Designing a minibinder against an ASCH domain-containing protein

This site on an ASCH domain-containing protein from Sphingomonadaceae poses a mixed chemical problem. Its strands present hydrophobic side chains beside polar backbone groups, while nearby loops carry charges of both signs. A binder has to cover the greasy patches without stranding polar groups away from water.

The target sequence is: MRTCRPTYIQQPLGRLAPHGIKPARTIRFHVLMGVEDGRIALRYHQEKADGHDPVEQEYIAIEEDAVVEIHLHGDQIFFSKELDAITTKEELDGFYGALEYDGYDEKLDHYRVARFVAKHNKGGKYDTTHPFNINVDFLQQHCGGKPKWIVLTIDPDIKNPPPMRT

The starting design, a helical minibinder of 84 residues, is: NEDTEEVIMEKSKNLGVAIRLFKELQDEYADSPKLENFARKMLHNYLQYRIVQASGNKDPEKERFFFNEFVFYAREFLKALREQ

Folding the sequences together gives this model.
């Protein structure tokens, strides 16, 4: 057997929300994936909680304690049923916990929204770039009435907090 | 050998074609768990390679890793097919 791929260490989020926080805001991060002209079209953007324009970026910016919602868009991507939708590449259960699912597609028996609670890394006392995984089931195509799924991982970072604008 | 790998790579340039090709291999060899598994791992690594390629944050080492894994499983598939 070939050695394990060093692709994606899968550490679970905390079972419960991080201790000592009461998040007042929801951050929405959007992942758009499709196949266009024989290529992967993959885009990300984050809505701003204070009404500022959405920012196209390959990371989730955490500027305060928040509920983070990750929304998948595309005909072929759904959160995985084989892996937790969101995991980390290192032990970060002190910052991120209480994973929940939403956006159920009854026809395909899969979810399009994952939600978790994030604790702000106040003052940047610890590492501020937090490597994580978005684990999806990719729909190869309906064939004969039974879908075929391939597990994939998409791995933007979390910036908690993001770097200050300079 | 390398000629067969080259044909696989050429046919795989269009992602829609690649997905269809690898699904057909999985279906054709569904009765061989070994061949079906290698075909599935070919597709998995190829898709991961193309996702890394599509990323705005370039990561040449990760891109090379997934491409090499795709080639490895293509070679294992062909080897297993010859042993059949």
């Amino acid at each position: 057997m070939r050695t394990c791929r060093p692709t994606y260490i899968q550490q679970p989020l905390g079972r419960l929300a991080p201790h000592g926080i009461k998040p007042a805001r929801t951050i929405r991060f959007h992942v758009l994936m499709g196949v266009e002209d024989g290529r992967i079209a993959l885009r990300y953007h984050q809505e701003k909680a204070d009404g500022h324009d959405p920012v196209e970026q390959e990371y989730i910016a955490i500027e305060e304690d928040a509920v983070v919602e990750i929304h998948l868009h595309g005909d072929q991507i759904f959160f995985s049923k084989e892996l937790d939708a969101i995991t980390t590449k290192e032990e970060l259960d002190g910052f991120y916990g209480a994973l929940e699912y939403d956006g159920y597609d009854e026809k395909l028996d899969h979810y399009r929204v994952a939600r978790f609670v994030a604790k702000h890394n106040k003052g940047g006392k610890y590492d501020t770039t937090h490597p994580f995984n978005i684990n999806v089931d990719f729909l190869q195509q309906h064939c004969g009435g039974k879908p075929k799924w391939i597990v994939l991982t998409i791995d933007p970072d979390i910036k908690n907090p993001p770097p200050m604008r300079t | 050998n390398e000629d067969t790998e080259e044909v696989i790579m050429e046919k795989s340039k269009n992602l829609g074609v690649a997905i269809r090709l690898f699904k057909e291999l999985q279906d054709e060899y569904a009765d061989s768990p070994k061949l079906e598994n290698f075909a599935r791992k070919m597709l998995h690594n190829y898709l991961q390679y193309r996702i890394v390629q599509a990323s705005g944050n370039k990561d040449p080492e990760k891109e090379r890793f997934f491409f090499n894994e795709f080639v490895f499983y293509a070679r294992e598939f062909l080897k297993a097919l010859r042993e059949q």

All structures and outcomes here are computed predictions, untested by experiment. Each trial alters the incumbent, the best binder so far, and swaps carry forward only when the variant replaces it.

1. What happens on swapping Gly56 to Tyr, in a binder loop whose backbone hydrogen-bonds to target Glu58? The variant ranks lower. Tyr56 keeps that bond, lies against target Glu56 and Glu58, and hydrogen-bonds to Glu56. These added contacts do not explain the loss, but the loop may need glycine's backbone freedom.

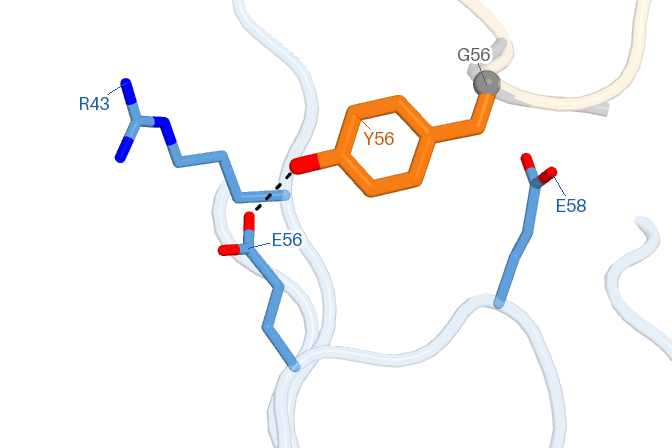
Gly56 to Tyr near target Arg43, Glu56 and Glu58, with the old residue gray, the new one orange and the target's residues blue. Here and below, any dashes link polar atoms that lie close in one sampled model; a bond that most other predictions lack is treated as absent in the text.

2. Binder Phe65 rests against target Arg5 and Thr7, so what does Phe65 to Lys do? Predicted binding is about the same, and the incumbent stays. The lysine finds no lasting partner, which suggests that the ring's contacts contribute little.

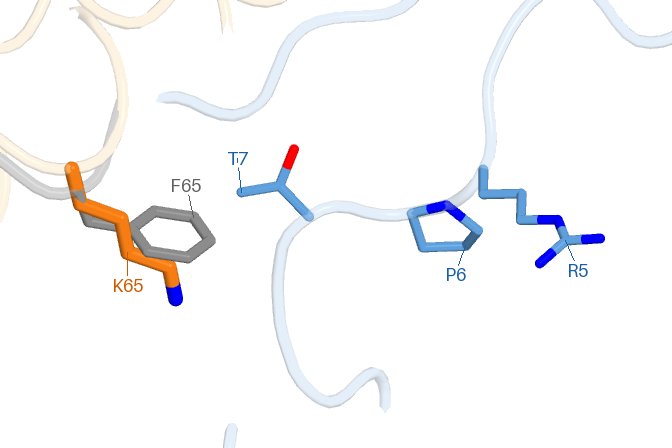
Phe65 to Lys beside target Arg5, Pro6 and Thr7.

3. How does Phe66 to Tyr fare, adding a hydroxyl to a binder ring that lies on target Tyr8? It ranks roughly level and is not kept. Tyr66 leaves Tyr8 and only grazes target Thr7, so this packing also seems dispensable.

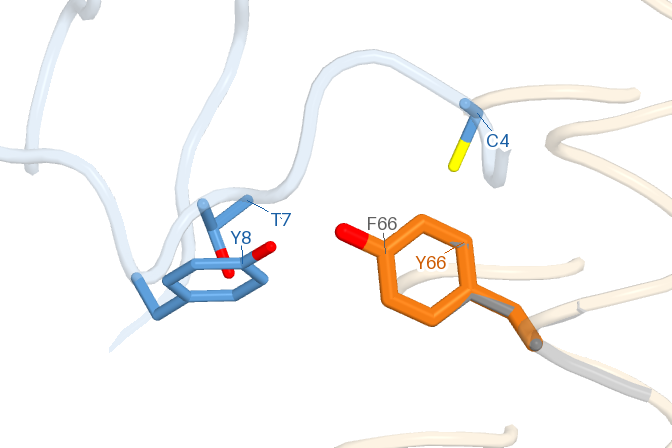
Phe66 to Tyr with target Cys4, Thr7 and Tyr8.

4. What follows from Asn45 to Glu, at a binder position with no stable target contact? The ranking hardly moves, and Asn45 stays. Glu45 forms a salt bridge with target Arg5, and binder His44 settles against target Ile150. The charge pair may only repay the cost of shedding water.

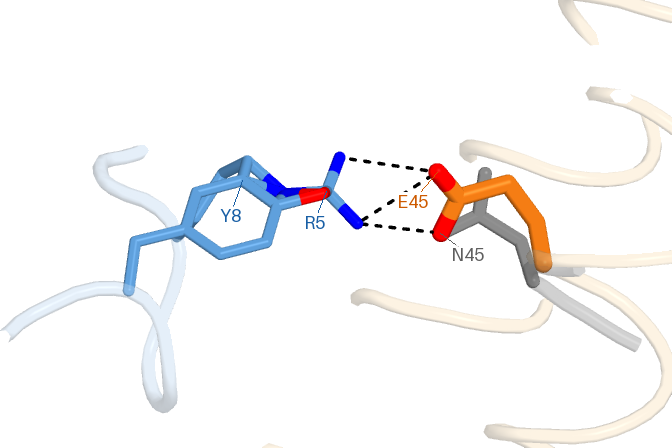
Asn45 to Glu near target Arg5 and Tyr8.

5. What about Asn14 to Thr together with Leu15 to Trp? Binder Asn14 brushes target Gly38, while Leu15 nestles among target Val35, Gly38 and Ile40 and shares a backbone hydrogen bond with Gly38. Predicted binding is far weaker. Thr14 has no steady partner, Trp15 lies on target Arg39 and Ile40, and binder positions 15 and 50 both lose their bonds to Gly38. The indole may be too bulky, though neither swap is tested alone.

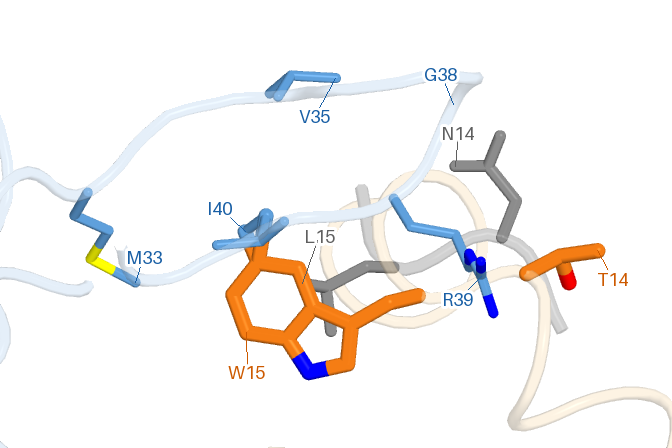
Leu15 to Trp and Asn14 to Thr near target Val35, Gly38, Arg39 and Ile40.

6. Back at the binder glycine whose backbone bonds to target Glu58, how does Gly56 to Leu compare? It ranks far lower, and the binder cannot be placed with confidence. Since tyrosine also loses here, the loop plausibly adopts a shape that suits glycine better than larger residues.

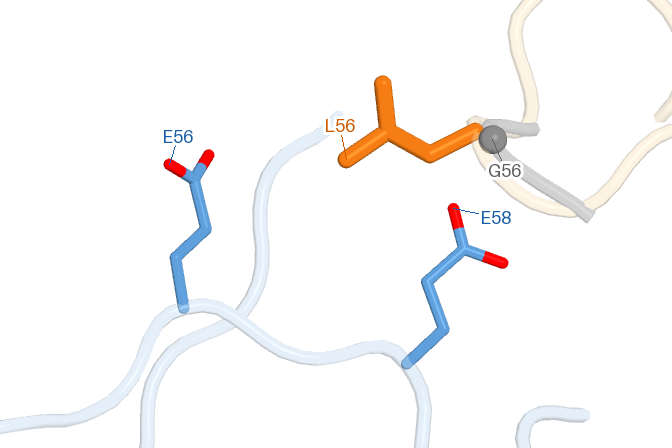
Gly56 to Leu, overlaid on the incumbent's pose, with target Glu56 and Glu58.

7. What comes of pairing Ser55 to Asp with Lys62 to Leu? Binder Ser55 hydrogen-bonds to target Glu58, and Lys62 forms a salt bridge with target Asp155. The pair is predicted to impair binding severely, leaving no reliable pose. One swap puts an acid beside an acid and the other removes a complementary charge, so either could be responsible.

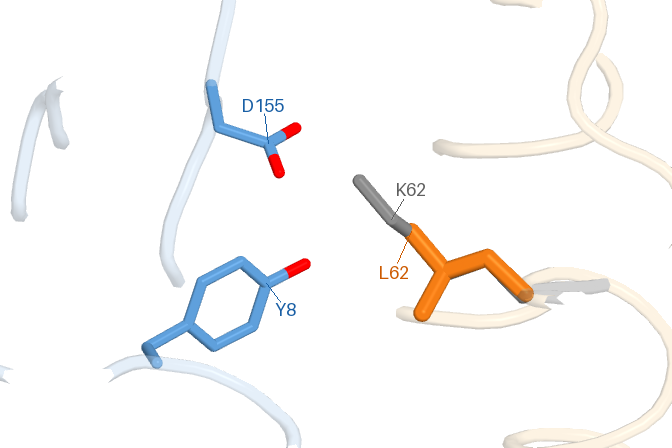
Lys62 to Leu, overlaid on the incumbent's pose, with target Tyr8 and Asp155.

8. How do Leu15 to Pro and Arg50 to Leu act together? Both original binder residues hydrogen-bond to the backbone of target Gly38, and Leu15 also touches target Val35 and Ile40. Predicted binding is little changed, so the incumbent holds. Pro15, which lacks a backbone NH, only skims Gly38, while Leu50 meets Ile40. New hydrophobic packing may offset what is lost.

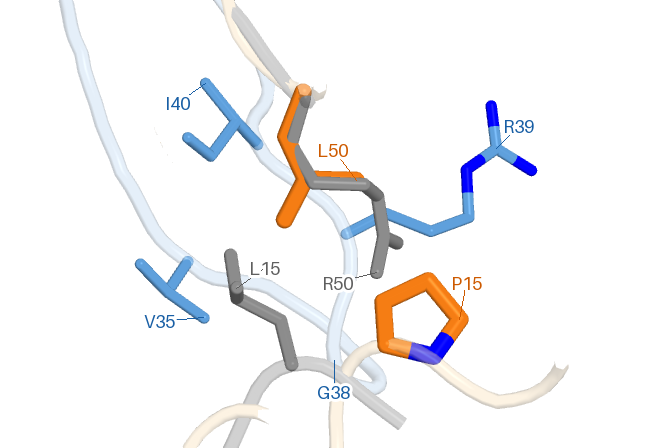
Leu15 to Pro and Arg50 to Leu with target Val35, Gly38, Arg39 and Ile40.

9. What is the effect of Asp3 to Leu plus Asn57 to Lys? Binder Asp3 has no steady target contact, and Asn57 hydrogen-bonds to target Glu58. This variant ranks higher and becomes the incumbent, carrying both swaps forward. Lys57 forms a salt bridge with target Asp157, binder His44 gains packing against target Ile150, and Leu3 remains unengaged. A positive charge in this acidic region is the likelier cause, but the swaps are not separated.

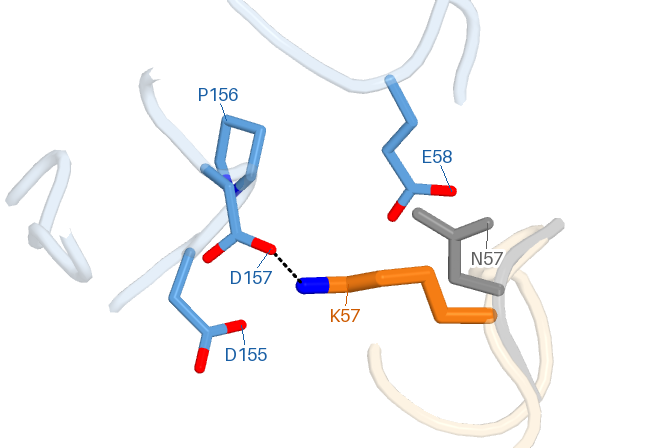
Asn57 to Lys among target Glu58, Asp155, Pro156 and Asp157.

10. Binder Gln48 touches target Leu152 and hydrogen-bonds to the backbone of target Thr153, so what does Gln48 to Phe do? The variant is expected to be a much weaker binder, and no dependable pose emerges. A phenyl ring cannot supply that hydrogen bond and may also crowd the strand.

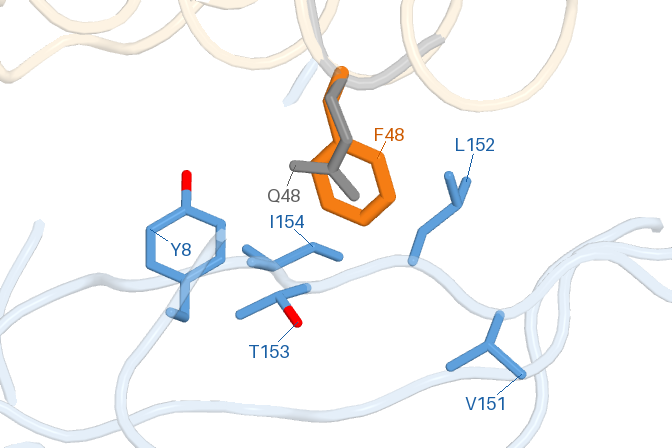
Gln48 to Phe, overlaid on the incumbent's pose, near target Val151, Leu152 and Thr153.

11. How does Ile51 to Trp fare, where the binder meets target Met33, Leu152 and Ile154? It ranks far lower, with its placement uncertain. Both side chains are hydrophobic, so the likely trouble is fitting a broad indole into space suited to isoleucine.

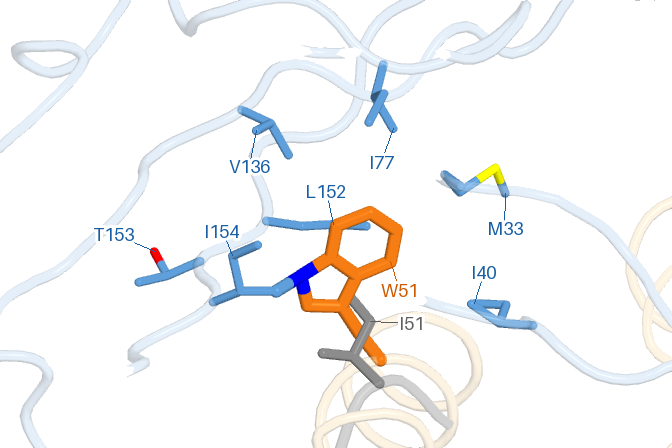
Ile51 to Trp near target Met33, Ile40, Leu152 and Ile154.

12. What results from Lys23 to Asn with Arg50 to Ile? Binder Lys23 touches target Gln141 and bonds to its backbone. Binder Arg50 bonds to target Gly38, rests on Ile40 and sits near the like charge of Arg39. The ranking is essentially unchanged, and neither swap is kept. Asn23 hydrogen-bonds to target Lys148 and Ile50 retains the Ile40 contact, while binder Ile51 loses target Met33. Gains and losses may cancel.

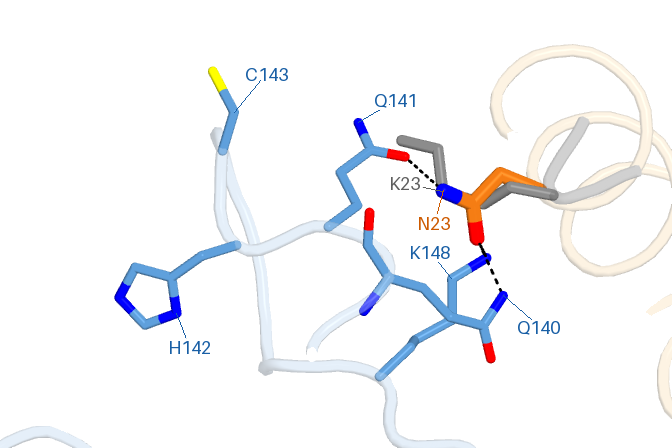
Lys23 to Asn near target Gln140, Gln141 and Lys148.

13. What does Leu15 to Val do, where the binder contacts target Val35, Gly38, Arg39 and Ile40? It is predicted to improve binding and joins the incumbent. Val15 keeps those contacts and the backbone bond to Gly38. Binder Arg40 gains a bond to the backbone of target Trp149, while binder Arg50 loses both its Gly38 bond and its closeness to target Arg39. The shorter side chain may let the helices seat more comfortably.

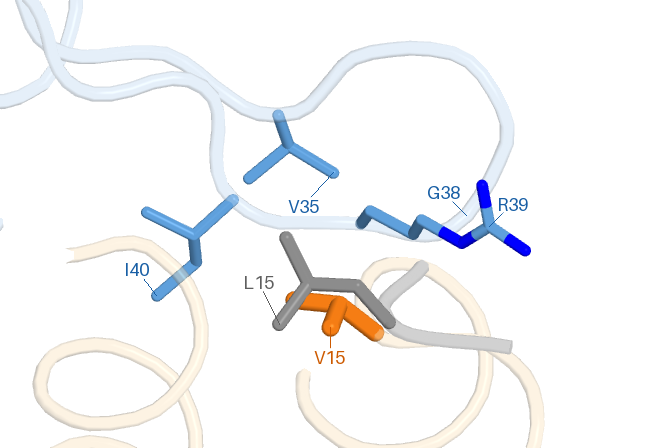
Leu15 to Val with target Val35, Gly38, Arg39 and Ile40.

14. Binder Leu43 lies against target Gln140 and Ile150, so how does Leu43 to Tyr compare? Predicted binding is weaker. Tyr43 keeps both partners, but binder Ile19 and Lys23 lose contact with Gln140, and Lys23 also leaves target Lys148. The larger ring may nudge the neighboring helix away.

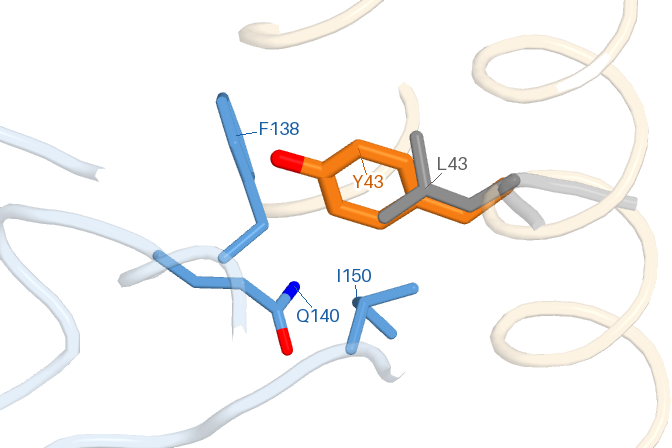
Leu43 to Tyr beside target Phe138, Gln140 and Ile150.

15. What happens with Val15 to Asn and Ser55 to Leu? Binder Val15 covers the patch around target Val35 and Ile40, and Ser55 hydrogen-bonds to target Glu58. The variant ranks far lower and has no trustworthy pose. A polar amide on a greasy patch and a hydrocarbon beside an acid are both plausible causes.

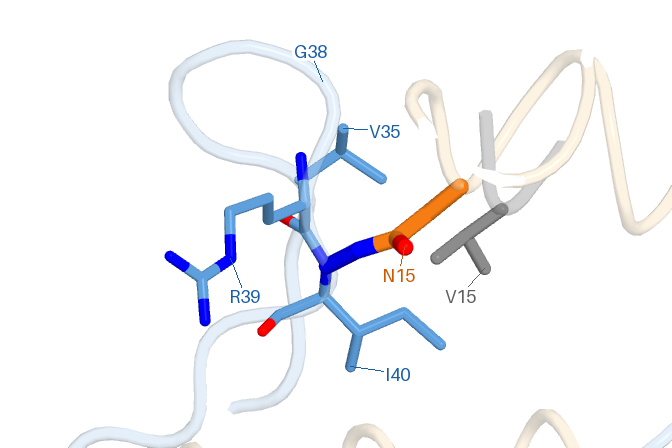
Val15 to Asn with target Val35, Gly38, Arg39 and Ile40.

The best design overall comes from trial 13. It carries Asp3 to Leu, Leu15 to Val and Asn57 to Lys, ranks far higher than the start, and has a confidently predicted interface.

Its sequence is: NELTEEVIMEKSKNVGVAIRLFKELQDEYADSPKLENFARKMLHNYLQYRIVQASGKKDPEKERFFFNEFVFYAREFLKALREQ

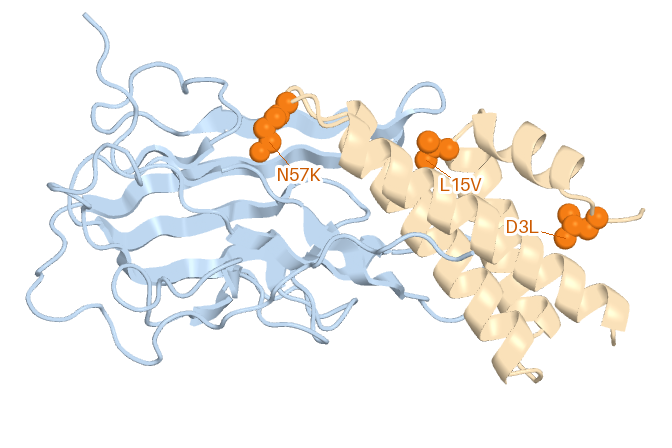
The final complex, with the target pale blue, the binder pale orange and side chains that differ from the start as orange spheres.

The predictions favor modestly sized aliphatic side chains at the center of the interface: binder Val15 on target Val35 and Ile40, Leu43 on target Ile150, and Ile51 on target Met33 and Leu152. Binder Ile19 and Leu47 cover target Phe138, though neither is varied. Along the strand, binder Gln48 and the untested His44 supply hydrogen bonds to the target's backbone.

Near target Glu58, Asp155 and Asp157, the favored binder has a small polar Ser55, a flexible Gly56 and lysines at 57 and 62, although only the glycine is tested alone. Binder positions 45, 65 and 66 tolerate the swaps tried. The predictions argue against large aromatics at 43, 48, 51 and probably 15, bulky replacements for Gly56, and acidic or greasy side chains facing the target's acidic patch.